The target is a helix-turn-helix transcriptional regulator from Streptomyces, possibly a single domain of it.

Target sequence: MTTLSLMAPHVYALYREAADRRRPPVRLTLRELEVLRCVARGMTTPQIAEQLVVSRSTVRKHLENAFSRLGVSSRTAALARVFPEHDAP

Starting nanobody, numbered sequentially along the chain: DVQLQASGGGSVQAGGSLRLSCVASQNLDPSAEIGWYRQVPGSQRERVALIIGELLAYAGSVEGRFTISRDNAKNSIYLQMNNLKPEDSAVYYCRAKDRGDYWGQGTQVTVSS

The two are predicted to dock like this:
Amino acid sequence: MTTLSLMAPHVYALYREAADRRRPPVRLTLRELEVLRCVARGMTTPQIAEQLVVSRSTVRKHLENAFSRLGVSSRTAALARVFPEHDAP
Amino acid sequence: DVQLQASGGGSVQAGGSLRLSCVASQNLDPSAEIGWYRQVPGSQRERVALIIGELLAYAGSVEGRFTISRDNAKNSIYLQMNNLKPEDSAVYYCRAKDRGDYWGQGTQVTVSS
């Protein structure tokens, strides 16, 4: 029984490339990017606020703006959009 | 070691455009963090624009006016600067960070009112 995980590598690569091409690049502010990097490291909002020396409400605003620009509604979706390194070999 | 060669600077009137180029001497990892920084004499070097994967990030002061891009086939990084202001005058440096941290020599941008 053949599954998608057993597809020929070149067919799988073409499928992934086509899906990736449909996503336009996202423009963030440098501060929004910095906050997302902290989230990718597993940091909580209070930890991010402490490290960046800003208020917790400022961190939340950056996240809200970043989610809006990325067209996502969760941290997991945001990280997948910004840091797609999990698709690399 | 990777060498980065920046070019495209010059003098322009306010409202004008310039395109900066940065050519790497070797292929850069497609996932490398690349970008442009700028420095006014007497100040610290500041980030202007970055590419990380499919993400573009800009300083708020240049958003909507500057566009960063890369051409992996040409080992080149670009910064399109539109609607330039005197405050944009600086030496612009390209940077690439993959396994090492590499800086270009800089190119002067001067915007007169």
């Amino acid at each position: 029984m053949t599954t998608l995980s057993l597809m020929a590598p070149h067919v799988y690569a073409l499928y992934r490339e086509a899906a990736d091409r449909r996503r336009p690049p996202v423009r963030l502010t440098l501060r929004e990017l910095e906050v997302l990097r902290c989230v990718a490291r597993g940091m909580t909002t209070p930890q991010i606020a402490e490290q960046l020396v800003v208020s917790r409400s400022t961190v939340r605003k950056h996240l809200e703006n970043a989610f809006s620009r990325l067209g996502v509604s969760s941290r997991t979706a945001a990280l997948a959009r910004v840091f797609p390194e999990h698709d690399a070999p | 070691d990777v060498q980065l060669q920046a070019s495209g600077g010059g003098s322009v009137q306010a409202g004008g455009s310039l395109r900066l180029s940065c050519v790497a001497s070797q292929n850069l990892d497609p996932s490398a963090e690349i970008g442009w920084y700028r420095q006014v004499p007497g100040s610290q070097r500041e980030r202007v624009a970055l590419i990380i994967g499919e993400l573009l990030a800009y300083a708020g002061s240049v958003e909507g006016r500057f566009t960063i891009s890369r051409d992996n086939a040409k080992n080149s990084i670009y910064l399109q600067m539109n609607n330039l202001k005197p405050e944009d005058s600086a030496v612009y440096y390209c940077r690439a960070k993959d396994r090492g941290d590499y800086w270009g020599q800089g190119t002067q941008v001067t915007v007169s009112s």

Every structure and outcome here comes from computation, and no affinity has been measured.

## Candidate 1: position 54

The first mutation is E to L at position 54, in the binder's CDR2 loop, where the glutamate only grazes target P25 and V26. Computed binding is essentially unchanged, so the starting design remains the reference, the design to beat. The leucine forms a backbone hydrogen bond with target V26. That bond uses no side-chain atoms, and the nonpolar side chain seems to add little.

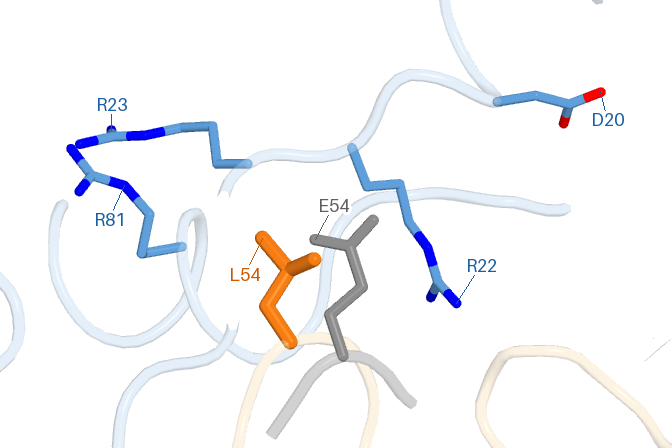
E to L at position 54, with the old side chain in gray, the new one in orange and target D20, R22, R23 and R81 in blue. These views use one predicted model apiece and draw its polar contacts as dashes; the description keeps to bonds found in a majority of the models.

## Candidate 2: position 58

Binder Y58, also in CDR2, rests against target R27 while its backbone hydrogen-bonds to the backbones of target L28 and L30. Mutating Y to K at position 58 gives a poorer predicted binder. The model cannot place this candidate reliably, so its contacts are unknown. One plausible cause is repulsion between the lysine and the positively charged R27.

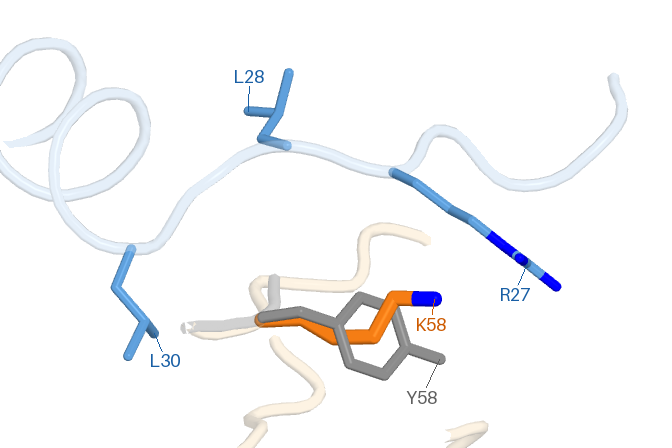
Y to K at position 58, laid onto the reference pose, with target R27, L28 and L30.

## Candidate 3: position 58

Y to P at position 58 replaces the same tyrosine, with its contact to target R27 and its backbone bonds to L28 and L30. The modelled interface deteriorates, and no dependable pose emerges. Proline has no backbone NH to donate and restricts the chain's shape, so it probably disrupts the pairing with the target's short strand.

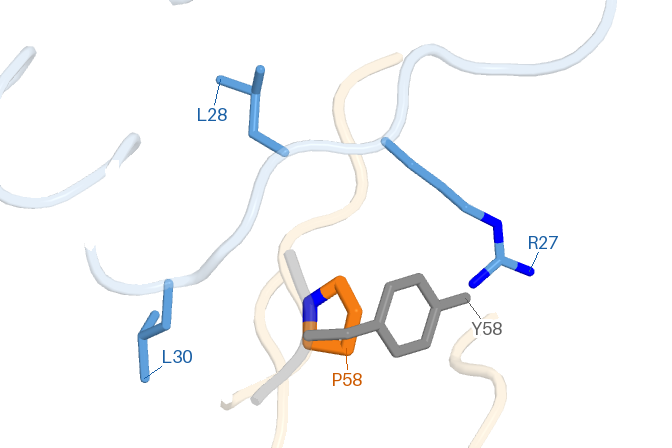
Y to P at position 58, beside target R27, L28 and L30.

## Candidate 4: position 58

With Y to L at position 58, an aliphatic side chain replaces the ring that lies on target R27. The candidate is level with the reference by the score and is not carried forward. The R27 contact disappears, but the backbone bonds to target L28 and L30 survive. This suggests that the backbone pairing matters more here than the aromatic ring.

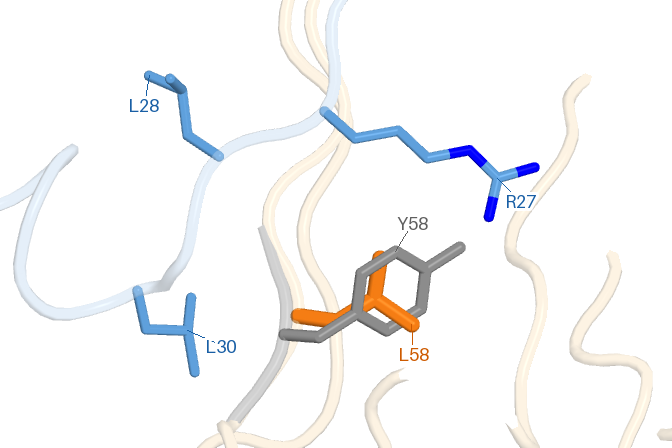
Y to L at position 58, with target R27, L28 and L30 nearby.

## Candidate 5: position 55

Binder L55 sits in CDR2 against a nonpolar patch formed by target L28, L33 and V82. After the mutation L to Q at position 55, computed binding goes down. The pose is too uncertain to read contacts from. Glutamine is close to leucine in size, but its amide needs hydrogen-bond partners, which this greasy surface is unlikely to supply.

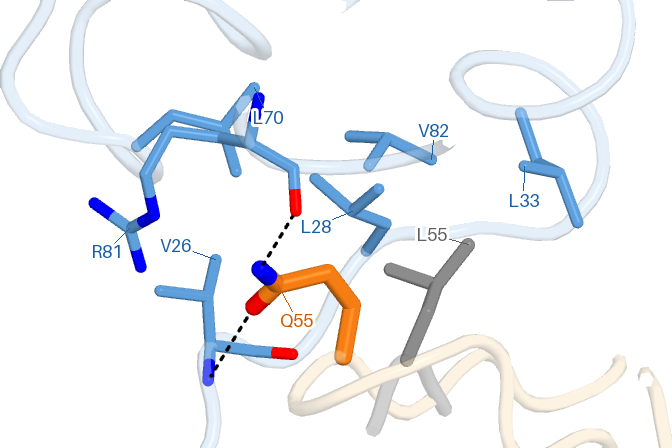
L to Q at position 55, among target V26, L28, L33, L70, R81 and V82.

## Candidate 6: position 59

A to G at position 59 removes the methyl group from a CDR2 residue that only brushes target L30. The model finds this candidate about as likely to bind as the reference, which stays in place. Glycine keeps the same faint contact, so the methyl group apparently contributes little.

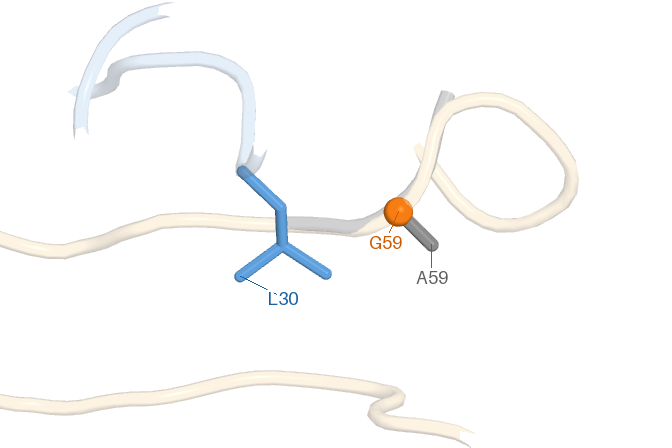
A to G at position 59, next to target L30.

## Candidate 7: position 50

Binder L50, at the start of CDR2, leans on target L30. Shortening it, L to V at position 50, leaves the modelled interface about as good as before, and the leucine is retained. Valine still reaches L30, so either nonpolar side chain seems able to cover this spot.

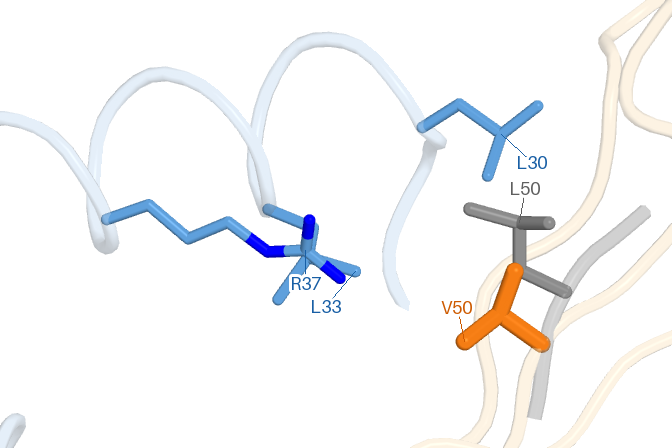
L to V at position 50, with target L30, L33 and R37.

## Candidate 8: position 58

Next comes Y to R at position 58, where the reference tyrosine touches target R27 and pairs through its backbone with L28 and L30. The result is inferior by the score, with no trustworthy pose. Lysine and arginine both fare badly where uncharged leucine is tolerated, which strengthens the inference that positive charge is unwelcome beside R27.

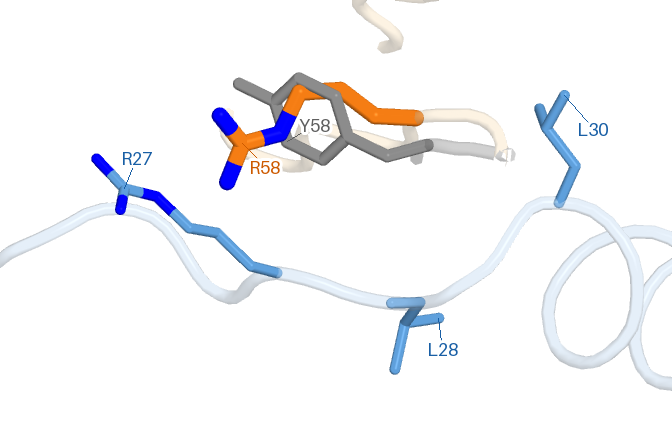
Y to R at position 58, near target R27, L28 and L30.

## Candidate 9: position 59

A to Y at position 59 puts a large aromatic residue where alanine lightly touches target L30. By the model, this candidate is less likely to bind. Its placement on the target is uncertain, so contacts cannot explain the result. Since alanine and glycine are both accepted, there may simply be too little room for a ring.

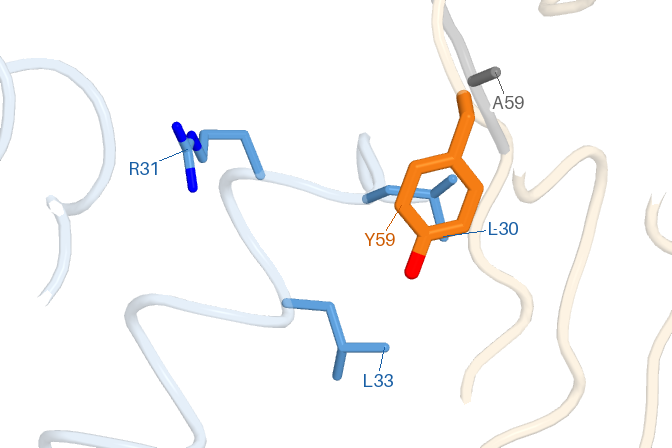
A to Y at position 59, overlaid on the reference pose, with target L30, R31 and L33.

## Candidate 10: position 57

Binder A57 lies in CDR2 between the backbone-pairing residues L56 and Y58, and touches target L30 and L33. Changing A to F at position 57 makes a better predicted binder, which becomes the reference. The phenylalanine keeps both contacts and also reaches target L28. Its ring probably fills space among these leucines that a methyl group leaves empty, burying more nonpolar surface.

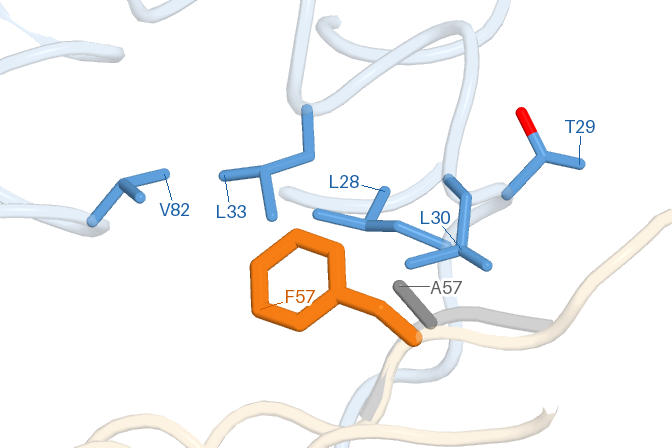
A to F at position 57, with target L28, T29, L30, L33 and V82.

## Candidate 11: position 54

In the reference carrying F57, binder E54 forms a salt bridge with target R23. The mutation is E to P at position 54. Computed binding goes down sharply, and the model settles on no reliable pose. Losing the charge may contribute, but leucine was tolerated here in the starting design. The likelier cause is that proline's rigid backbone distorts the CDR2 turn leading into the interface.

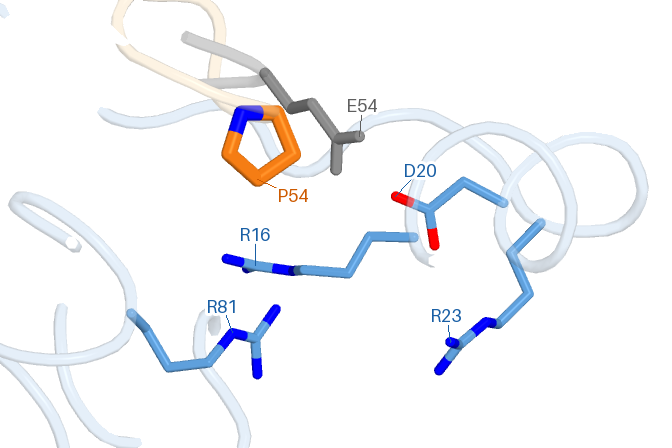
E to P at position 54, with target R16, D20, R23 and R81.

## Candidate 12: position 53

Binder G53, in the same turn, makes no lasting contact with the target. With G to N at position 53, the modelled interface improves, and the mutation joins F57 in the reference. The asparagine hydrogen-bonds to the backbone of target R81 and rests against P84. A short polar side chain appears well suited to reaching this backbone at the end of a target helix.

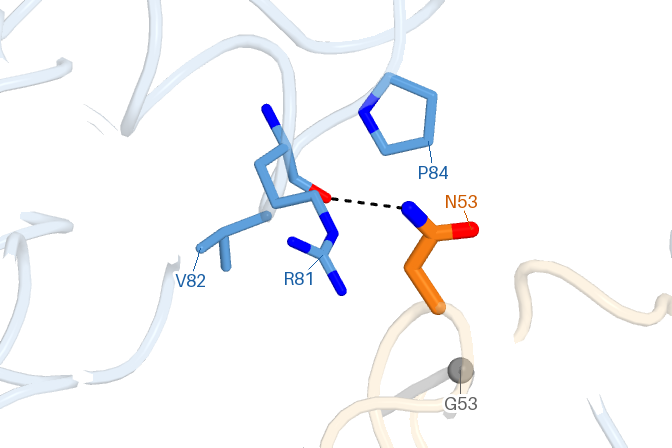
G to N at position 53, facing target R81, V82 and P84.

## Candidate 13: position 55

In the current reference, binder L55 contacts target V26, L70, R81 and V82. L to I at position 55 keeps the size and nonpolar character but moves the branch closer to the backbone. This candidate is superior by the score and becomes the reference, carrying N53, I55 and F57. Isoleucine holds all of those contacts and adds target L28, so its shape probably fits the patch more snugly.

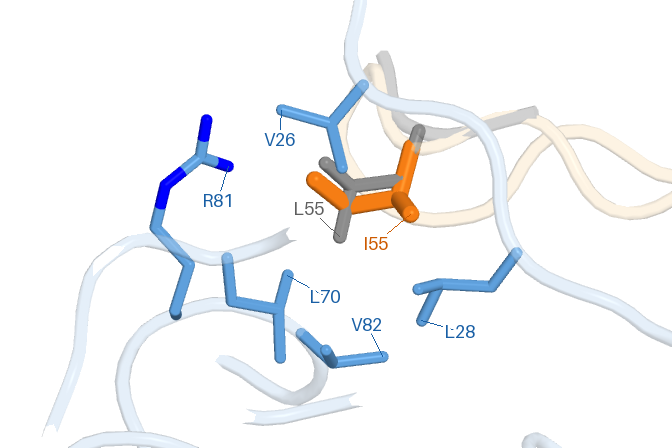
L to I at position 55, surrounded by target V26, L28, L70, R81 and V82.

## Candidate 14: position 55

I to E at position 55 brings a negative charge to the site where isoleucine touches target V26, L28, L70, R81 and V82. The candidate is a far poorer predicted binder. Glutamate gains a salt bridge with R81 and a hydrogen bond to the V26 backbone, and still touches V26 and L70, but it loses L28 and V82. The new polar bonds probably cannot repay the lost packing and the cost of partly burying a charge. Together with the glutamine result, this points to a site that prefers hydrocarbon.

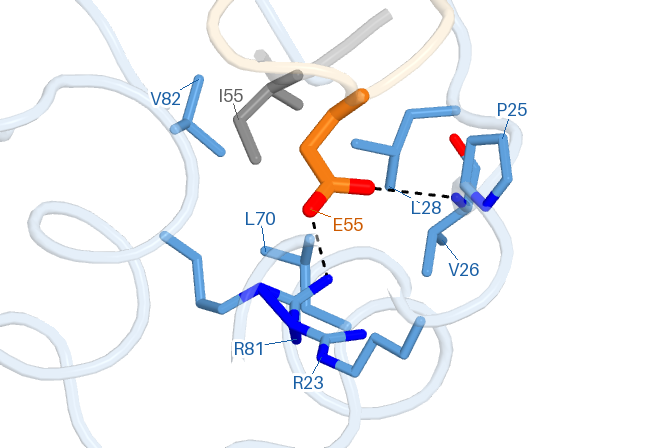
I to E at position 55, with target R23, P25, V26, L28, L70, R81 and V82.

## Candidate 15: position 53

Binder N53 hydrogen-bonds to the backbone of target R81 and lies against P84. N to Q at position 53 keeps the amide and lengthens the side chain by one carbon. The model rates this candidate less likely to bind, so asparagine stays. Glutamine still touches P84, but the hydrogen bond is gone, presumably because the longer chain carries the amide out of position.

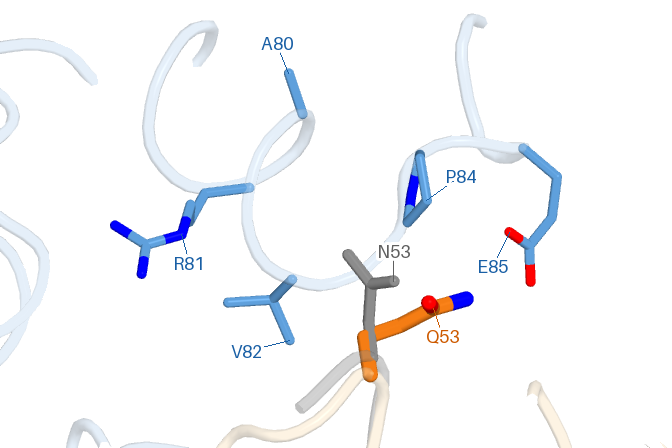
N to Q at position 53, with target A80, R81, V82, P84 and E85.

## Candidate 16: position 57

F to Y at position 57 adds a hydroxyl to the binder ring that, in the current reference, sits against target L28 and L33. The modelled interface deteriorates greatly. Tyrosine touches both leucines and also L30. Elsewhere, binder N53 gains a hydrogen bond to the backbone of target V82, while binder I55 loses contact with target L70. These changes alone hardly explain so large a drop. The hydroxyl may be buried among leucines without a partner, shifting the neighbouring residues.

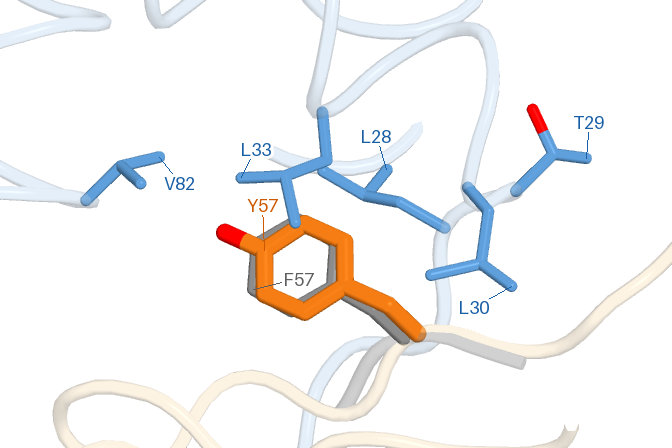
F to Y at position 57, with target L28, T29, L30, L33 and V82.

## The resulting design

The best design is candidate 13, which combines G to N at position 53, L to I at position 55 and A to F at position 57. It is a far better predicted binder than the starting nanobody, although the model is only moderately confident of its interface.

Final sequence: DVQLQASGGGSVQAGGSLRLSCVASQNLDPSAEIGWYRQVPGSQRERVALIINEILFYAGSVEGRFTISRDNAKNSIYLQMNNLKPEDSAVYYCRAKDRGDYWGQGTQVTVSS

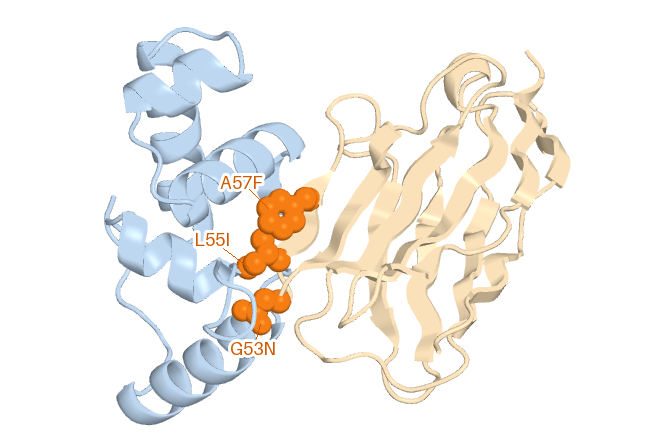
The whole final complex, with the target in pale blue, the binder in pale orange and the side chains that differ from the start as orange spheres.

## What the target wants

The predictions favor a CDR2 that pairs with the target's short strand, with backbone bonds from binder L56 to target V26 and L28, and from binder Y58 to target L28 and L30. Position 58 accepts tyrosine or leucine, but lysine, arginine and proline lower computed binding. Proline is also best avoided at position 54.

Beside that strand, the model favors well-fitted nonpolar side chains. Isoleucine does best at position 55, against target V26, L28, L70, R81 and V82, and phenylalanine at position 57, against target L28 and L33. Polar groups are penalized at both, even a single hydroxyl or a glutamate that finds a salt bridge. Binder position 50 covers target L30 with leucine or valine, and position 59 is best kept small.

Other modelled contacts were never varied, so their importance is untested. Binder I52 touches target L33 and F83, binder E33 and framework R47 form salt bridges with target R37 and E34 respectively, and binder S31 hydrogen-bonds to target D87. Among the polar contacts that were tested, the predictions favor asparagine at position 53, whose length lets it bond to the backbone of target R81 where glutamine does not.